Designing a Minibinder for a CopG Family Protein

The target is a ribbon-helix-helix protein of the CopG family from Dadabacteria bacterium.

Target sequence: MKELHIRLREEEFEYVSREAERRNITISEYIRLLIQSHTEDNKTAKAKLLLSSLPAHKRTRICQQILKKDKRKGQLEPYVEGILSKNPKAKAKEIYKALSDTFGVPITPNIRKMVRRIKKKFRERARYAEEKK

Starting binder, 76 residues: SRAMRLVYEVFDLMDEVQDMAVDMGDRTSERELDEFFGILDYAVDNYPDNDETLIEVGEILRDEAREVKRRLRAAQ

A model of the two together, with the target as the first chain:
């Protein structure tokens, strides 16, 4: 095993110390998991980071929290856009089922709002294309 | 809760009715449902713990959405 010595700013050290303590792991292990989760798109390292921070019996809720983070919020939107690109008239019910099946998320008012916004975007795009013919 | 069960039922009804309006090319009904969604979204966003308000808004929007649905079915 190779050693790496780095200097952290105080706020960075406080952050990694809190996160490591909350997960009951060493600072070194926490940093190693972060690196693995970002350099290789390693789903195992990402799952370890999430599960170690929350009770294991709430897997569905854990997936929801990942999907609601700023970066993960954008993962739901591209998926819905993909559905509507192929079928601009996809029904709301069908999209909700696809989201639930694929991501294991409950269909909250915020998810419904996001789906309606994207559905409207694709309807207007289709109408504009039809009008230009 | 009873309030949120109603809210979800009304969201589902409004989704169904708007999908019908879009399929039939009824843009007036589609825009009416956009307004209904806006009202329900506002109520949920600003009064999440006020069951009385959520029930009142939900019942009003349910009645309005049912009326639009009847009009769309009559036009099929």
């Amino acid at each position: 095993m190779k050693e790496l010595h780095i200097r952290l700013r105080e706020e960075e050290f406080e952050y990694v110390s809190r996160e490591a303590e909350r997960r009951n792991i060493t600072i070194s292990e926490y940093i190693r998991l972060l690196i693995q989760s970002h350099t290789e798109d390693n789903k195992t390292a990402k799952a370890k980071l999430l599960l170690s921070s929350l009770p294991a019996h709430k897997r569905t809720r854990i997936c929801q929290q990942i999907l609601k983070k700023d970066k993960r919020k954008g993962q739901l939107e591209p998926y819905v856009e993909g559905i509507l690109s192929k079928n601009p008239k996809a029904k709301a019910k069908e999209i909700y089922k696809a989201l639930s099946d694929t991501f294991g998320v409950p269909i909250t008012p915020n998810i419904r709002k996001m789906v309606r916004r994207i559905k409207k975007k694709f309807r207007e795009r289709a109408r504009y294309a039809e009008e230009k013919k | 809760s009873r309030a949120m069960r109603l809210v979800y039922e009304v969201f589902d009804l409004m989704d169904e009715v708007q999908d019908m309006a879009v399929d039939m090319g009824d843009r007036t009904s589609e825009r009416e449902l956009d307004e209904f969604f806006g009202i329900l979204d506002y109520a949920v966003d600003n009064y999440p713990d006020n069951d009385e308000t959520l029930i009142e808004v939900g019942e009003i929007l349910r009645d309005e959405a049912r009326e639009v649905k009847r009009r769309l079915r009559a036009a099929q």

All structures and binding outcomes described here are computed predictions, not assay measurements.

Round 1. Y8N and F11W together likely make the binder neither tighter nor looser than the starting design, which remains the current lead. In the first helix, Y8 packs against target P109, whereas N8 instead hydrogen-bonds to target R112. W11 rests on P109 and R112 just as F11 does, plausibly because both offer a broad aromatic face. Elsewhere, binder D15 stops packing on target Y96 and binder V44 leaves P109, so gains and losses may roughly cancel.

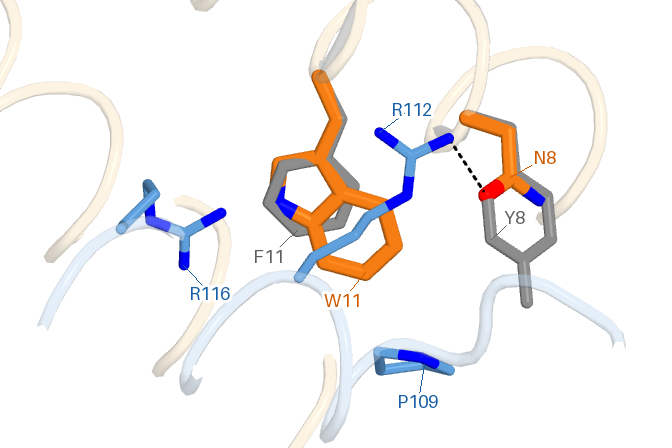
F11W and Y8N near target P109, R112 and R116, with the old binder laid onto the new pose, old side chains gray, new ones orange and target residues blue. Each close-up shows one of several predicted models, with close polar atoms joined by dashes; a bond that most other predictions lack is treated as absent in the text.

Round 2. The D41A variant is predicted to be a far worse binder than the current lead and is set aside. D41, on the second helix, lies against target K113 and forms a salt bridge with target R116. Alanine has neither the charge nor the reach to do the same. The variant has no reliably modelled binding position, but this lone mutation suggests that the aspartate is an important anchor.

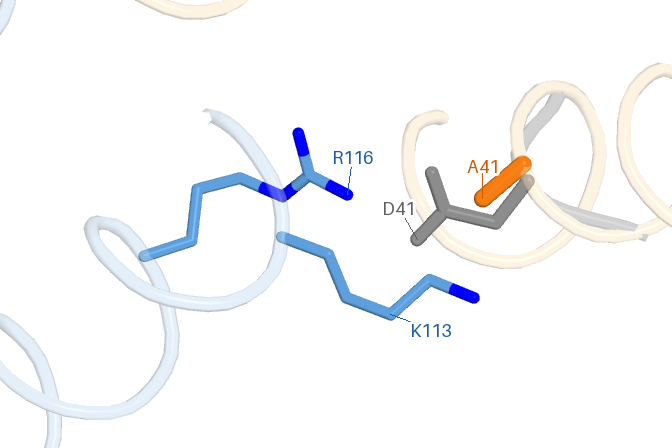
D41A beside target K113 and R116, with the variant laid onto the earlier design's pose.

Round 3. The predicted effect of V22K on binding is strongly unfavorable, and the current lead stands. V22, in the first helix, packs against target R123. Lysine replaces this compact, neutral group with a long, positive one next to an arginine. Repulsion or poor fit could be responsible, although the variant's placement is too uncertain to show either.

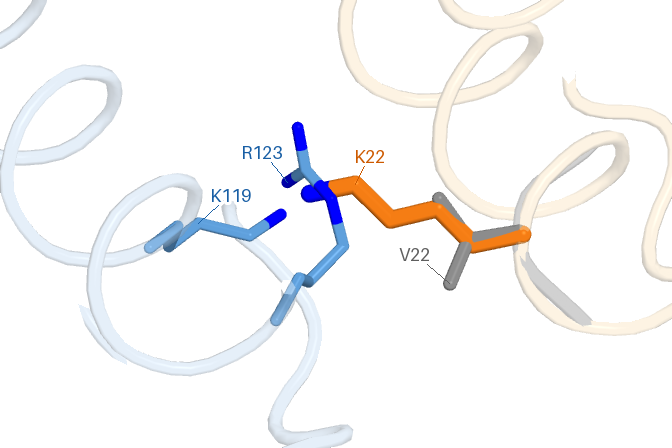
V22K near target K119 and R123, with the variant laid onto the earlier design's pose.

Round 4. Here D34E and D41N are examined. Predicted binding is greatly diminished, so neither is kept. In the current lead, these second-helix aspartates form salt bridges, D34 with target K120 and D41 with target R116. Glutamate keeps the charge but extends it by a carbon, while asparagine keeps the size but removes the charge. No dependable pose emerges. Losing the charge at 41 would agree with round 2, but D34E may also contribute.

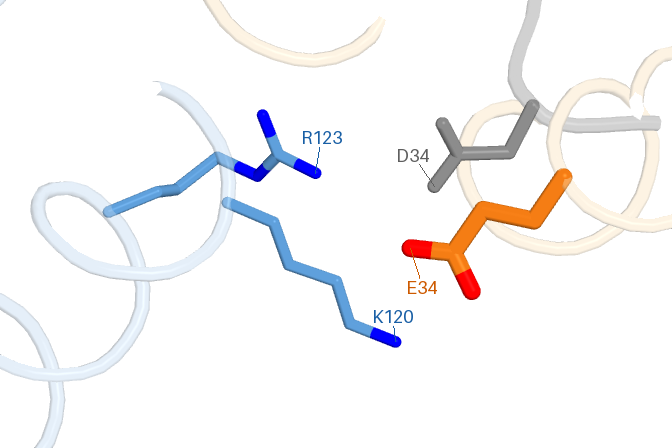
D34E near target K120 and R123.

Round 5. Against the current lead, V22Q with D23Q is predicted to leave a poorer binder, and the pair is dropped. The original residues supply packing against target R123 and a salt bridge to target K91, respectively. Glutamine is longer and more polar than valine, and it lacks aspartate's attraction for lysine. Either change could matter, and the model cannot place this variant with confidence.

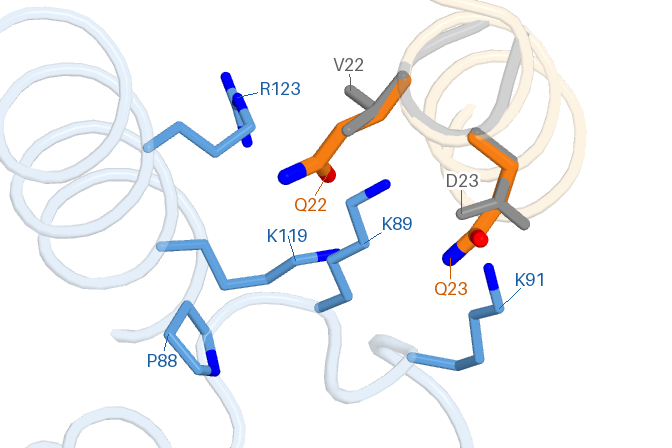
V22Q and D23Q near target P88, K89, K91, K119 and R123, with the variant laid onto the earlier design's pose.

Round 6. D41W and D45E likely make the binder much looser than the current lead, which is retained. D41 and D45 sit one helical turn apart, pairing with target R116 and K113, respectively. Glutamate could in principle preserve the latter bridge, but tryptophan puts a bulky, neutral ring in place of a small acid. With no trustworthy pose, the earlier D41A result makes position 41 the likelier cause, without clearing D45E.

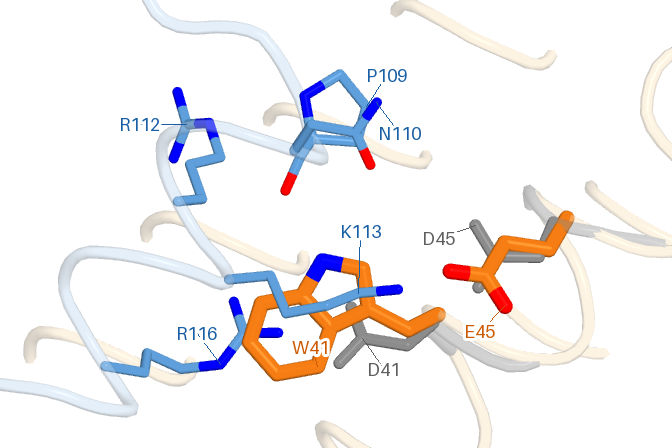
D41W and D45E near target P109, N110, R112, K113 and R116, with the variant laid onto the earlier design's pose.

Round 7. The variant carrying R27Q and D34H is modelled as a worse binder than the current lead and goes no further. Binder R27, in the second helix, packs against target R127 despite their like charges. Glutamine would relieve that repulsion but might sacrifice the packing. Histidine, usually neutral, is unlikely to replace the salt bridge from D34 to target K120. The variant's pose is unresolved, so these explanations remain tentative.

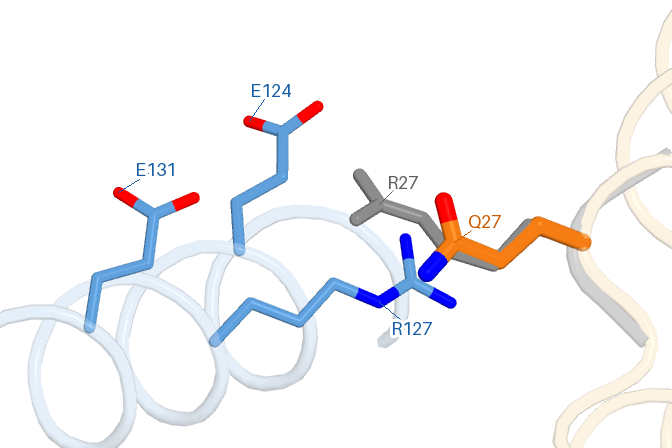
R27Q near target E124, R127 and E131.

Round 8. The predicted effect of E64K with K69L is strongly favorable, and this variant becomes the current lead. Both positions are on the third helix, and neither touches the target steadily before or after mutation. The binder's pose shifts, but direct contacts do not explain the gain. Leucine favors helices, and the charge reversal at 64 alters the binder's own electrostatics, so an effect on its fold is conceivable. Neither mutation can be credited alone.

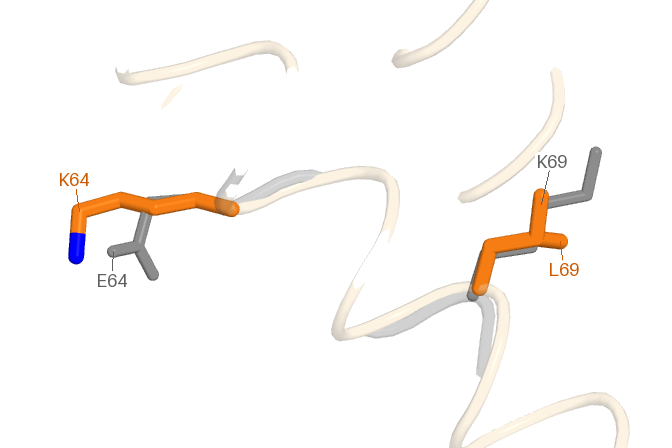
E64K and K69L, with no target residue close enough to be drawn.

Round 9. D19N is examined next. It sharply diminishes predicted binding and is not adopted. D19, in the first helix, packs against target K91, hydrogen-bonds to the backbone of A92 and forms a salt bridge with K119. N19 has only a hydrogen bond to K119. The surroundings also rearrange: binder F11 loses its packing on P109 and R112, and binder D15 leaves A92. New salt bridges, from binder D12 to target K93 and from D15 to K119, apparently cannot compensate. Since asparagine nearly matches aspartate in shape, the charged carboxylate seems to be what holds this region in place.

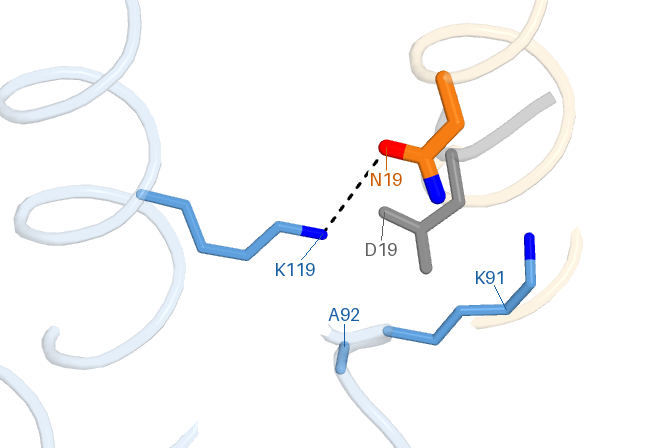
D19N beside target K91, A92 and K119.

Round 10. Against the current lead, E30Q with D34Q is predicted to leave a far poorer binder, so both are discarded. E30, on the second helix, packs against target R123 and forms salt bridges with R123 and R127, whereas Q30 only grazes R123. Q34 lies against target K120 without the ionic pairing that D34 provides, and the pose shifts. Neutral amides appear to be poor substitutes for acids along this positively charged stretch.

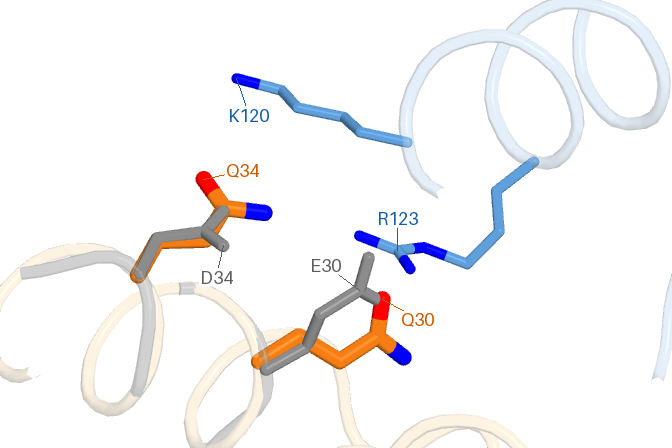
E30Q and D34Q near target K120 and R123, with the old binder laid onto the new pose.

Round 11. E30A and D45F likely make the binder looser, leaving the current lead in place. A30 has no persistent target contact, so the salt bridges from this position to R123 and R127 disappear. F45 trades the bridge to target K113 for packing against P109 and N110. The pose shifts, and binder D34 picks up a salt bridge with R123. These new contacts seem insufficient to repay the loss of the acids.

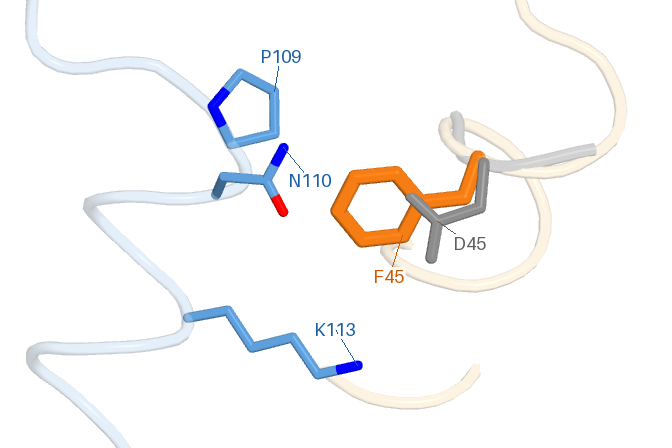
D45F near target P109, N110 and K113.

Round 12. The variant with D12S and R27M is predicted to be a worse binder than the current lead and is not carried forward. D12, in the first helix, forms a salt bridge with target R112, which the shorter, neutral S12 hardly reaches. M27 preserves the packing against target R127 while removing the like-charge pairing. That looks harmless, making the lost bridge the more plausible cause, although the mutations are not tested separately.

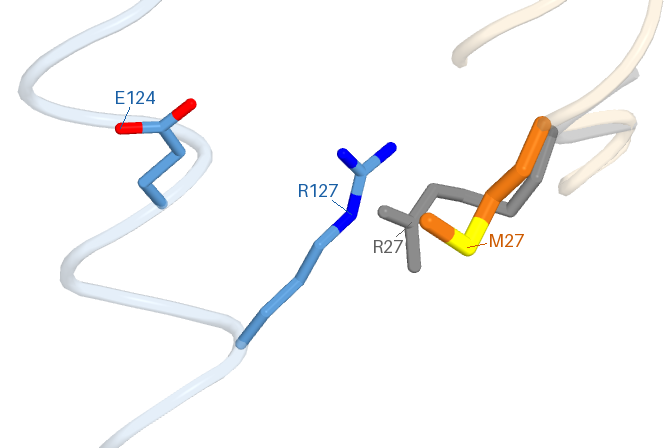
R27M near target E124 and R127.

Round 13. The predicted effect of E67R is favorable, and it joins E64K and K69L in the current lead. Neither glutamate nor arginine at this third-helix position makes lasting contact with the target, so the contacts offer no explanation. Simple long-range attraction is unlikely, since the binder becomes less negative while the target surface is positive. A change in charge interactions within the binder is one possibility.

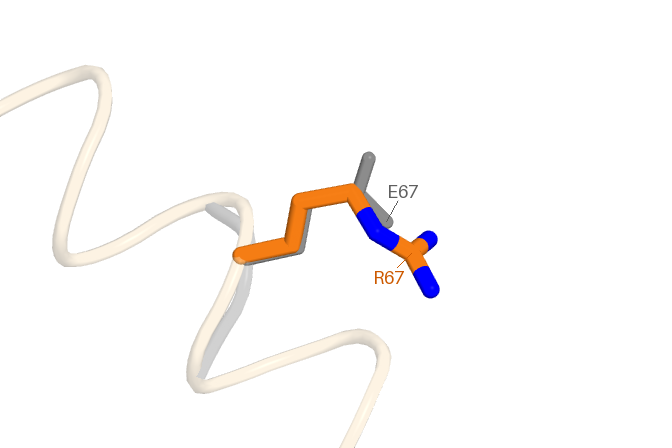
E67R, with no target residue close enough to be drawn.

Round 14. Here D15Y and V22Y are examined. Predicted binding is greatly diminished, and the current lead is unchanged. D15, in the first helix, fits against target A92 and Y96, hydrogen-bonds to Y96 and forms a salt bridge with R112. Tyrosine removes its charge and adds considerable bulk, while a second tyrosine replaces the compact valine against target R123. Crowding is plausible at either site, but there is no reliable pose to confirm it.

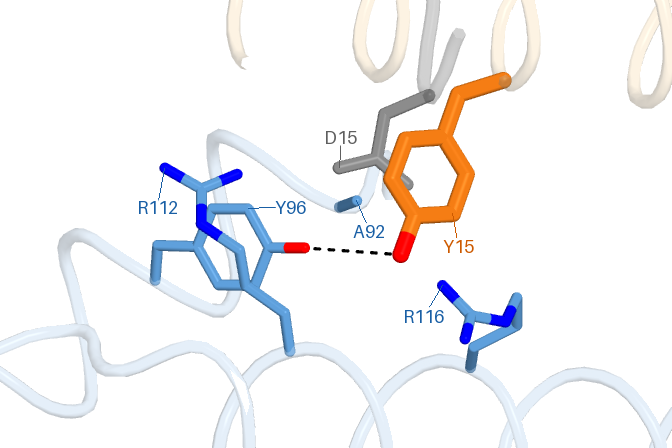
D15Y near target A92, Y96, R112 and R116.

Round 15. Against the current lead, F11H is predicted to leave a much poorer binder and is passed over. F11 packs against both P109 and R112 of the target, whereas H11 retains only R112. Binder D15 also loses its salt bridge with R112. Binder Y8 gains packing against target T108, but binder E30 comes close to the like-charged target E124. Tryptophan maintains this position's contacts in round 1, suggesting that the site needs a larger, more hydrophobic ring than histidine offers.

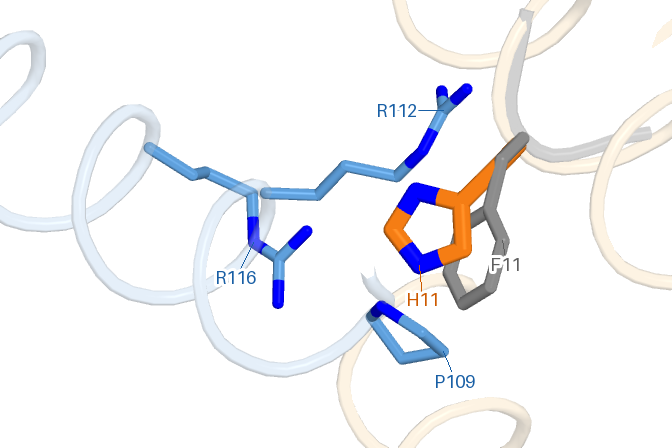
F11H beside target P109, R112 and R116.

Round 16. F11W and D15W likely make the binder far looser than the current lead, and neither is kept. They place bulky rings on adjacent turns of the first helix, where F11 covers target P109 and R112 and D15 engages A92, Y96 and R112. No convincing pose is found. Because W11 is tolerated alongside N8 in round 1, suspicion falls on replacing D15, although the tryptophans might also crowd each other.

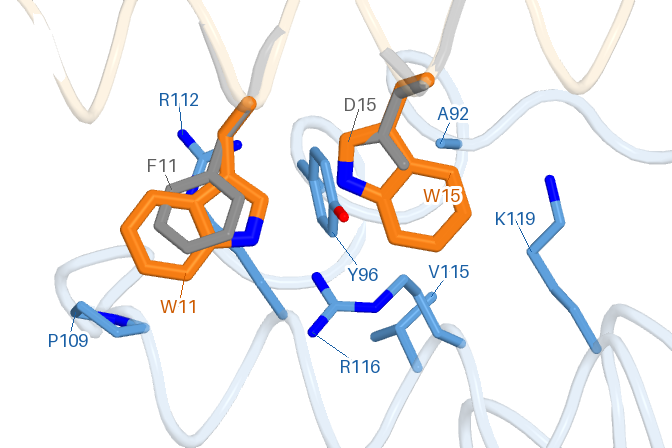
D15W and F11W near target A92, Y96, P109, R112, V115, R116 and K119, with the variant laid onto the earlier design's pose.

The best design overall is the lead from round 13, carrying E64K, E67R and K69L. It is predicted to bind far better than the start, through a confidently modelled interface that keeps all the original contacting residues.

Final binder: SRAMRLVYEVFDLMDEVQDMAVDMGDRTSERELDEFFGILDYAVDNYPDNDETLIEVGEILRDKARRVLRRLRAAQ

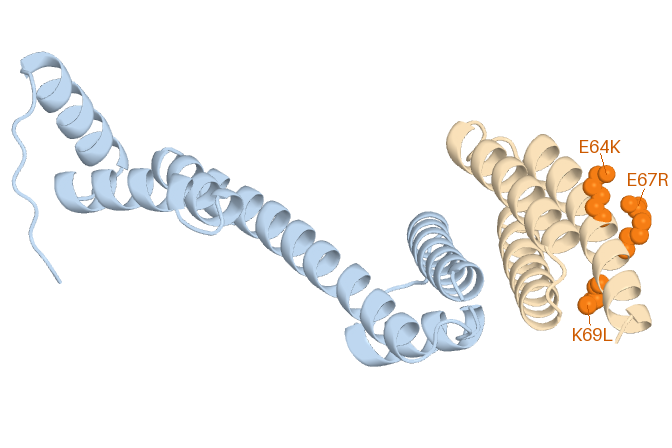
The whole final complex, with the target pale blue, the binder pale orange and the side chains that differ from the start shown as orange spheres.

For this target, the predictions favor acidic side chains along the binder's first two helices, facing a surface rich in lysine and arginine. The clearest cases are D19, which engages target K91, A92 and K119, and D41, which engages K113 and R116. Paired mutations also support, less directly, keeping D12 and D15 at target R112, D23 at K91, E30 at R123 and R127, D34 at K120 and D45 at K113.

Around these charges, the predictions favor a large hydrophobic ring at binder position 11, against target P109 and R112, and compact valine at 22, against R123. Binder Y8, F37 and V44 supply further packing, though none is tested alone. They argue against neutralizing the interface acids, placing lysine at 22 or histidine at 11, and introducing bulky rings at 15, 22 or 41. The predicted gains come from keeping this face intact while changing the third helix, with K64 and L69 as a pair and R67 added, for reasons the target contacts do not reveal.